The binder covers a surface of 5-hydroxyisourate hydrolase built from β-strands and their adjoining loops, where leucine and aromatic side chains lie among small polar ones. It is a 64-residue minibinder with three helices. All structures and binding outcomes described here are predictions from computed models of the interface, not measurements.

Target sequence: MGSEAKHDPKTATLSSHVLDTSLGTPGKALSMKLFVQNEDGSYKALSSHKTNSDGRVKGFPTLVAGVYKLVFDTDGYYKAMNTECFYPECSVVFRTKLGEHYHVPLLVSPFGYTTYRGS

Starting binder sequence: SPAFFEETFNYVAKLSEKEVRKGIRYLRRELKDLKKEGDHEGYRLIKQIYEVFQEGLRKLERRQ

A model of the two together, with the target as the first chain:
């Protein structure tokens, strides 16, 4: 059950969840990095995270309005499983507005990935 | 896409019965959570994956 929490109108919040669709299980212990886009279009690293046993990240920083990128270390994940992966990494670039929550999941396998805005 | 689900099926067909059953258990739980959360797109995608795993299990069981 989600909290009744009202979003702070001065920030945006982020969550993510990794599912390994080739196994049908959470993508646990998968590393990712969060970046924010500068005015010149380049990216500045904000934070690094690793998914828990449920494939979720706890503790993303609160964000402001902007353009962000999540980069998922899918190669490291599959290497730990002795599985070849087509993707050295997977990335998702998304926009945020103040006062909203963004759920940015990754459905990943060695041969494909999908993302969408969840809830 | 149809190609993505076909590749998923081919990969699942290589899993052991234990691995397929583990996936089914997790995917079923995930579908319940997605429905409770109102995550329609996630539910639709995960349901398709779940169906692939169920078919994989049915094939393993027929081979006995």
């Amino acid at each position: 059950m989600g909290s009744e929490a009202k979003h702070d109108p001065k920030t945006a919040t982020l969550s993510s969840h990794v599912l390994d669709t080739s196994l049908g299980t959470p993508g646990k212990a998968l590393s990712m990095k969060l970046f924010v886009q500068n005015e010149d279009g380049s990216y500045k690293a904000l934070s690094s995270h690793k998914t828990n046993s449920d494939g979720r990240v706890k503790g993303f920083p609160t964000l402001v309005a902007g353009v962000y990128k999540l980069v998922f270390d899918t190669d490291g994940y599959y290497k730990a499983m002795n599985t070849e992966c087509f993707y050295p990494e997977c990335s998702v670039v998304f926009r945020t507005k103040l006062g909203e929550h963004y759920h940015v999941p990754l459905l990943v396998s060695p041969f494909g990935y999908t993302t969408y805005r969840g809830s | 896409s149809p190609a993505f689900f076909e590749e998923t099926f081919n990969y699942v067909a290589k899993l052991s019965e234990k691995e397929v059953r583990k996936g089914i258990r997790y995917l079923r739980r995930e579908l319940k959570d997605l429905k409770k959360e109102g995550d329609h797109e996630g539910y639709r995608l995960i349901k398709q994956i779940y169906e692939v795993f169920q078919e994989g299990l049915r094939k393993l069981e027929r081979r006995q």

At the outset, binder helix 1 rests mainly against target F111. Helix 2 crosses target H17, L19 and G24 to P26, and helix 3 runs from target Y116 past L107 and T21 to L23. Each variant is built on, and compared with, the best design so far, called the parent sequence.

The E41I variant is predicted to interact more strongly than the starting binder. At this position in helix 3, both glutamate and isoleucine lie against target Y116, but isoleucine probably suits the aromatic ring better because it offers a nonpolar surface with no charge to desolvate. Nearby, binder D39 gains a hydrogen bond to the same tyrosine. E41I enters the parent sequence.

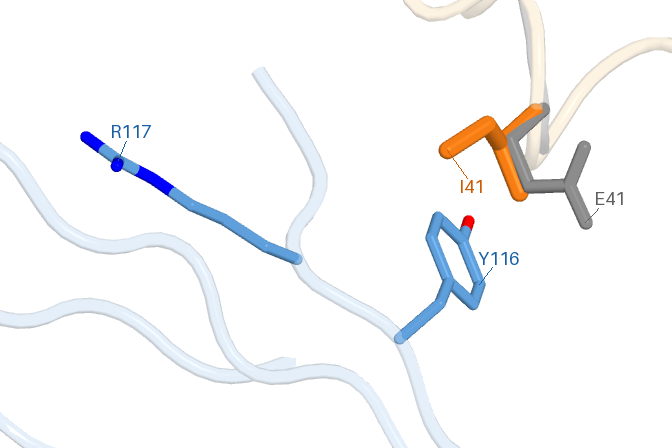
E41I beside target Y116 and R117, with the old side chain in gray, the new one in orange and target residues in blue. Here and below, any dashes link polar atoms that lie close in one sampled model; only those that persist from model to model count as bonds in the text.

When L45I is introduced, the modelled complex is about as tight as before. Either isomer touches target L107 and Y116 from helix 3, which suggests that this hydrophobic contact tolerates a change in branching. Binder D39 loses contact with target G118 at no evident cost, and L45 stays.

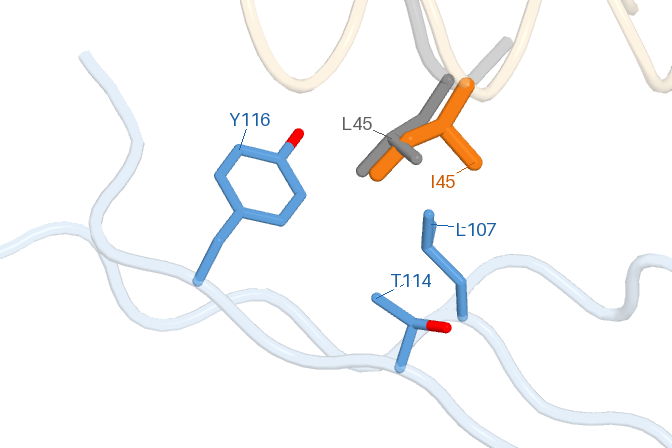
L45I with target L107, T114 and Y116.

L60I is computed to be an affinity-neutral substitution. Neither side chain keeps a steady contact with the target from this site late in helix 3, and the parent sequence is unchanged.

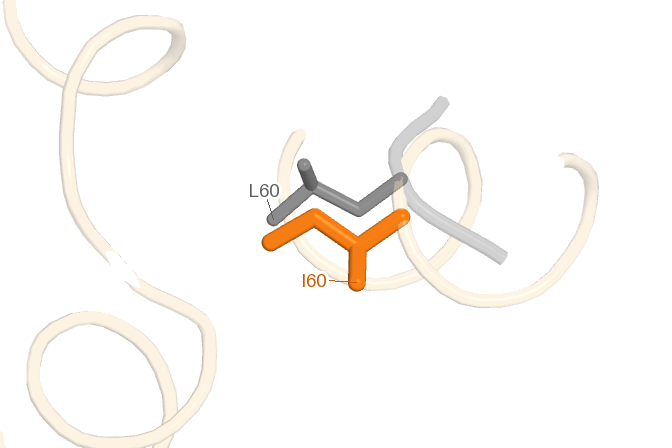
L60I, with no target residue near enough to draw.

One would expect the E37L/D39Q/L45I variant to bind more weakly than the parent sequence. At the end of helix 2, leucine gives up the glancing contacts of E37 with target R56 and S119. In the following loop, Q39 forms hydrogen bonds to target S119 but loses the aspartate's bond and packing with target Y116. Since L45I alone is about neutral, the cost probably arises at position 37 or 39. None of the three is kept.

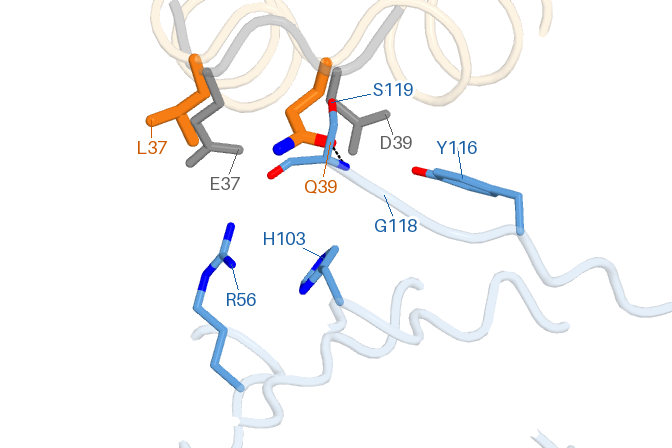
D39Q and E37L with target R56, H103, Y116, G118 and S119.

For F53V, the predicted verdict is strongly destabilizing for binding. The phenylalanine reaches from helix 3 to target L23 and G24, whereas the valine variant cannot be placed on the target with confidence. A broad ring can lie closely over the backbone exposed at a glycine, and valine is presumably too short to do so. F53 is retained.

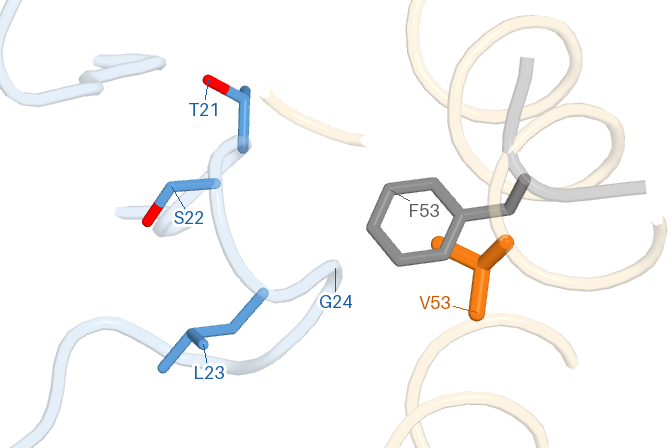
F53V with target T21, S22, L23 and G24.

With E7W/Y26W/D39F, the binder is expected to bind far less avidly. In helix 1, W7 still touches target F111. In helix 2, W26 keeps target T25 and P26 but loses the tyrosine's contact with target L19 and its hydrogen bond to target H17. In the loop, F39 gains target H103 while giving up target Y116, hydrogen bond included. The new rings seem poor replacements for these polar interactions, although their separate effects are unknown. The variant is discarded.

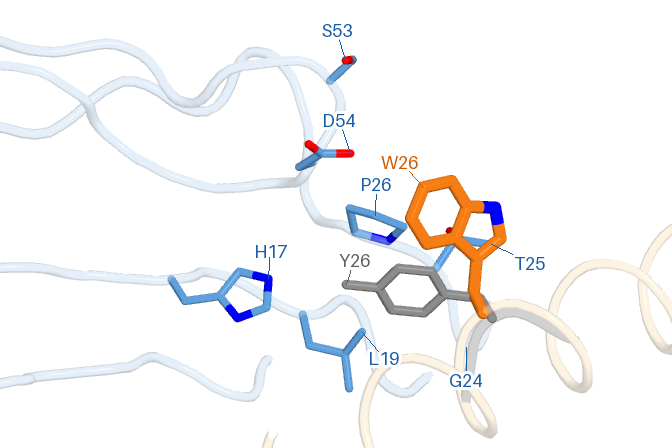
Y26W amid target residues including H17, L19, T25 and P26.

The modelled interaction of the F4L/E7S variant gains strength over the parent sequence. In helix 1, F4 touches only target F111 and G112, whereas L4 settles among target T21, L107, V108, G112, Y113 and T114. S7 stays against target F111 and adds hydrogen bonds to its backbone and to target S109. Binder T8 now packs and hydrogen bonds with target T21, and binder L15 meets target L23, although the bond from binder D39 to target Y116 is lost. The smaller side chains may let the helix seat more closely. Neither can be credited alone, and both are carried forward.

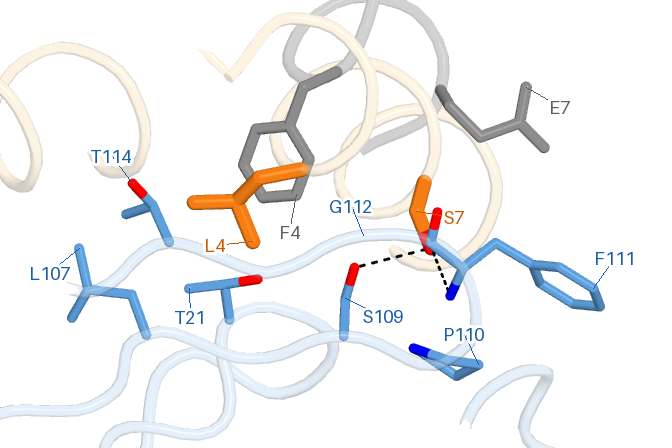
F4L and E7S with target T21, L107, S109 to G112, and T114.

When E30I is introduced, the complex is predicted to be little different in strength. Isoleucine in helix 2 only grazes target H17, to which the glutamate makes a hydrogen bond. Binder Y26 gains contact with target G24 as binder K22 leaves target T25. The bond may be worth little in competition with water, or the changes may cancel. E30 remains.

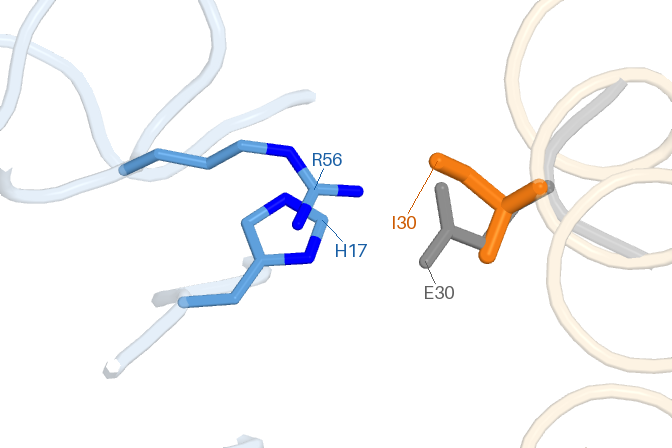
E30I with target H17 and R56.

S1N/Y11I/K22N is an affinity-reducing change in the model. At the amino terminus, N1 lacks the hydrogen bond that S1 makes in the parent sequence to the backbone of target Y113. In helix 1, I11 keeps target S22 and F111 but loses P110, while N22 in helix 2 scarcely reaches target T25, against which the lysine rests. Binder L4 also loses target T21, L107 and V108, so a loosened helix 1 may be responsible. The set is not adopted.

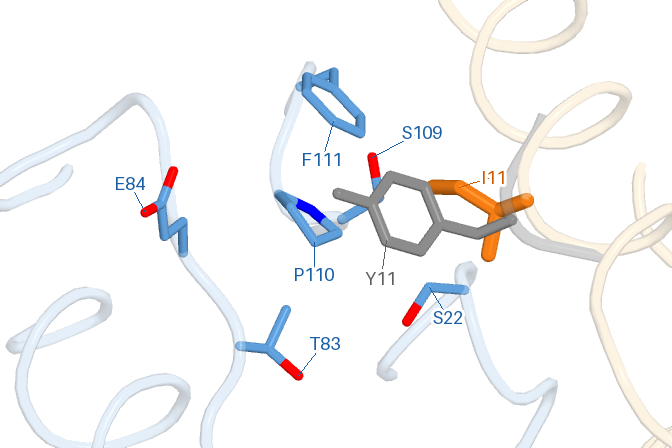
Y11I with target S22, T83, E84 and S109 to F111.

One would expect I49V to hold the target less tightly than the parent sequence does. Valine still touches target T21 from helix 3, and the losses appear in helix 1: binder L4 parts from target V108 and Y113, and binder T8 no longer packs against target T21. The extra carbon of isoleucine may support the neighbouring helix, so a substitution can matter even when its own contact survives. I49 is kept.

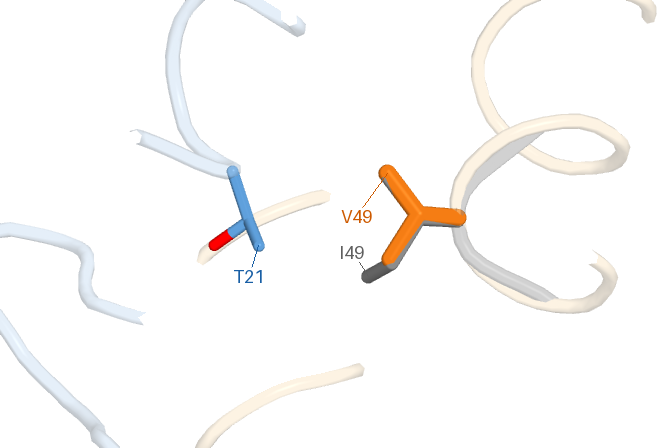
I49V beside target T21.

For R29K/D33E, the computed verdict is neutral for binding. Both helix 2 substitutions conserve charge, and neither site holds a lasting target contact before or after. Binder F53 adds a contact with target T21 without apparent benefit, and the parent sequence stands.

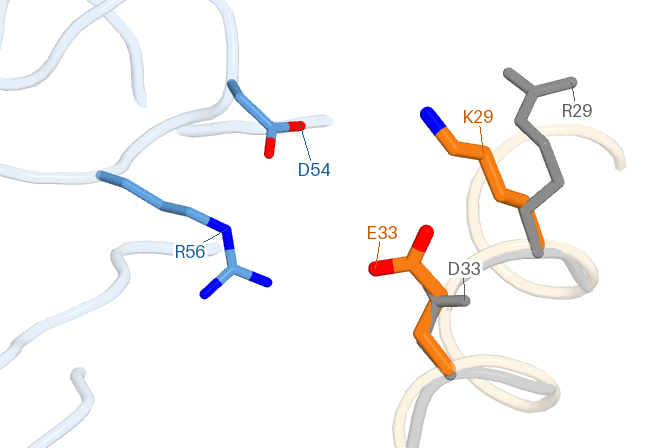
R29K and D33E with target D54 and R56.

With Y11Q/R29K/I46V, the prediction is that the binder may well bind more avidly. Q11 in helix 1 retains target S22 and P110 but releases F111, and K29 in helix 2 stays out of contact. In helix 3, where I46 rests on target L107, valine only brushes target L19 and L107. These lighter contacts do not explain the gain, though the restored hydrogen bond from binder D39 to target Y116 may contribute. All three substitutions join the parent sequence.

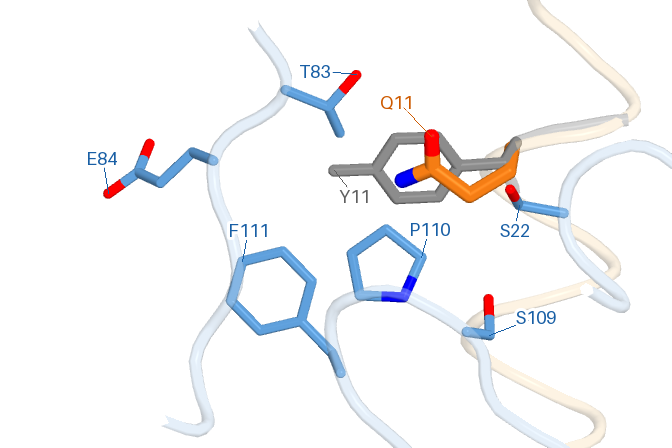
Y11Q with target S22, T83, E84 and S109 to F111.

The predicted interaction of the L27Y variant loses a great deal of strength against the parent sequence. Leucine in helix 2 lies on target L19 and G24. Tyrosine keeps the glycine contact and bonds to the backbone of target T21, but abandons target L19. Along the same helix, K22 loses target T25 and E30 loses its bond to target H17. The longer, more polar side chain probably shifts the helix at a cost that its new bond cannot repay. L27 stays.

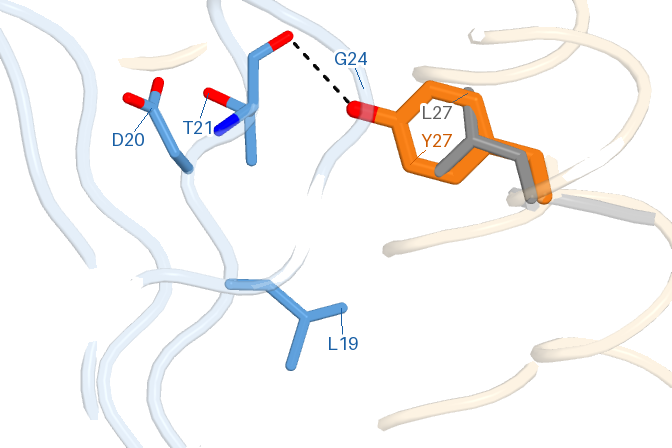
L27Y with target L19, D20, T21 and G24.

When K18A/R62A is introduced, computed binding is essentially unchanged. These sites in helices 2 and 3 make no persistent target contact, with either long basic side chains or alanine. The substitutions are not carried forward.

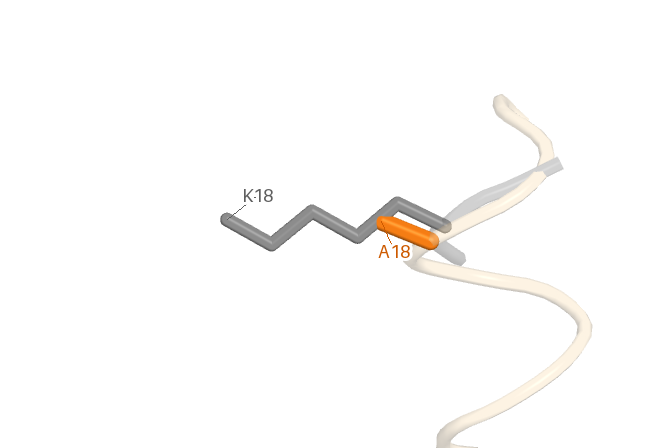
K18A, with no target residue near enough to draw.

S1D/T8I is predicted to reduce affinity. The terminal aspartate loses the bond to the backbone of target Y113. In helix 1, isoleucine has no hydroxyl to bond with target T21 and lies against target F111 instead. Binder L4 again loses target T21, L107 and V108. Gains elsewhere, including a salt bridge from binder E37 to target R56, apparently fail to compensate, and both substitutions are dropped.

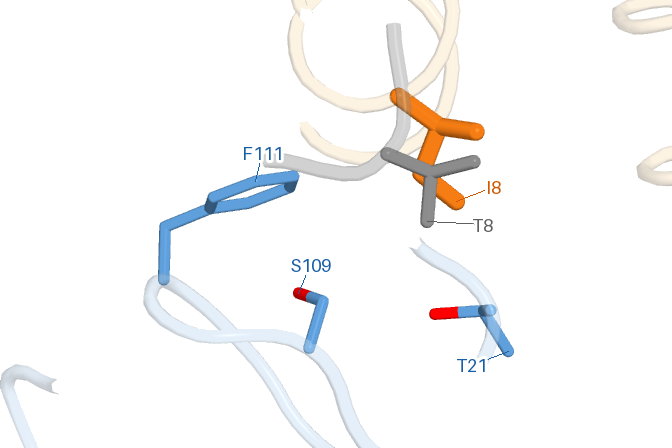
T8I with target T21, S109 and F111.

One would expect L4E/S7Y/Y26H to bind more weakly than the parent sequence. Charged E4 only grazes target T114, leaving the largely nonpolar site that leucine fills. Y7 keeps the bond to the backbone of target F111 but not the one to target S109, and binder T8 detaches from target T21. In helix 2, H26 retains target T25 and P26 but loses L19. Any of these losses could contribute, and the variant is set aside.

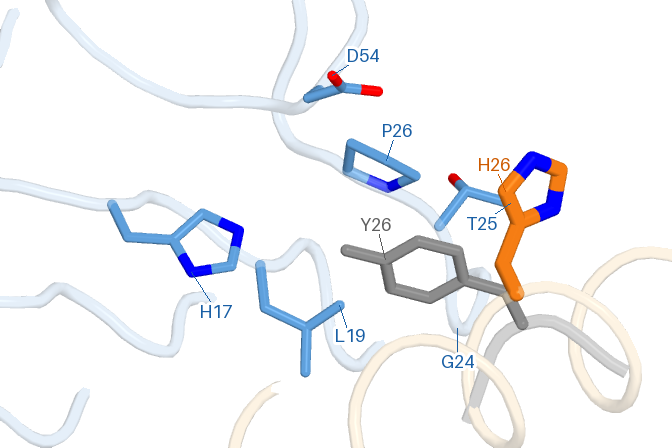
Y26H with target H17, L19, G24 to P26, and D54.

For L4V, the modelled verdict is destabilizing for binding. Valine maintains none of leucine's target contacts, and its helix 1 neighbour S7 loses the bond to the backbone of target F111. Since both side chains are nonpolar, this isolated substitution suggests that the site also requires reach and shape. L4 is retained.

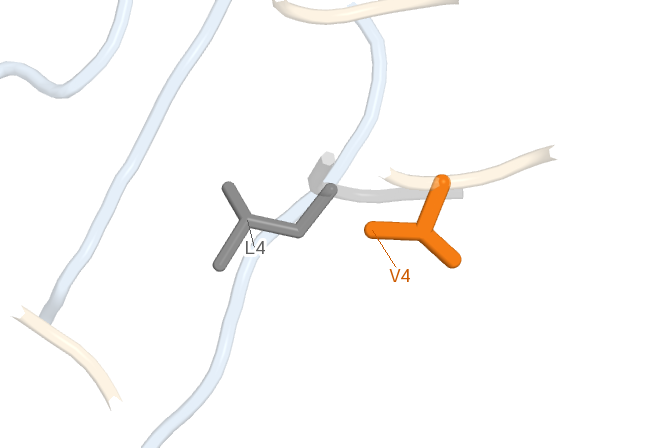
L4V, with the old binder laid onto the new pose and no target residue near enough to draw.

The best design overall carries F4L/E7S/Y11Q/R29K/E41I/I46V and is predicted to bind far more strongly than the starting binder, with a confidently modelled interface.

Final binder sequence: SPALFESTFNQVAKLSEKEVRKGIRYLRKELKDLKKEGDHIGYRLVKQIYEVFQEGLRKLERRQ

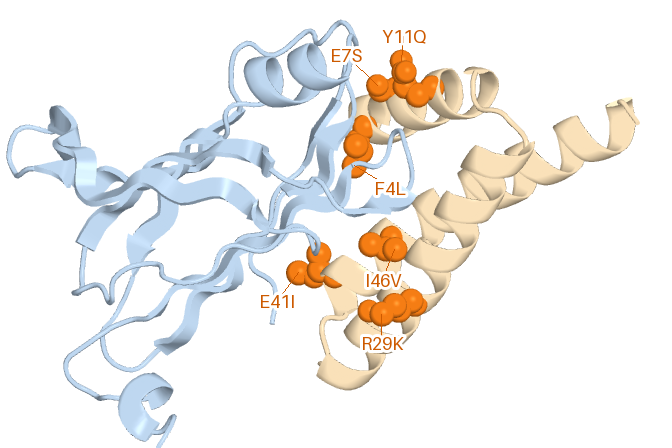
The whole final complex, with the target in pale blue, the binder in pale orange and side chains that differ from the start as orange spheres.

Against this target, the predictions favor nonpolar side chains sized to their sites. Binder position 4 prefers leucine, reaching target T21, L107, V108 and G112 to T114. Binder L27 covers target L19 and G24, binder I49 meets target T21, and the ring of binder F53 spans target T21, L23 and G24. Beside target Y116, isoleucine is favored over glutamate at binder position 41, while leucine or isoleucine serves at 45.

Around these contacts, the favored design places small hydrogen-bonding residues: binder S1 at target Y113, S7 at target S109 and F111, T8 at target T21, and D39 at target Y116 and S119. It also keeps binder Y26 over target L19, T25 and P26. These preferences come from combined substitutions and are therefore less certain.

The predictions argue against shortening binder position 4, 49 or 53 to valine, placing tyrosine at 27, or replacing several polar residues with bulky ones. They show little to gain from the substitutions tried away from the interface, and they suggest that a new hydrogen bond or salt bridge is a poor trade when it unseats the surrounding hydrophobic packing.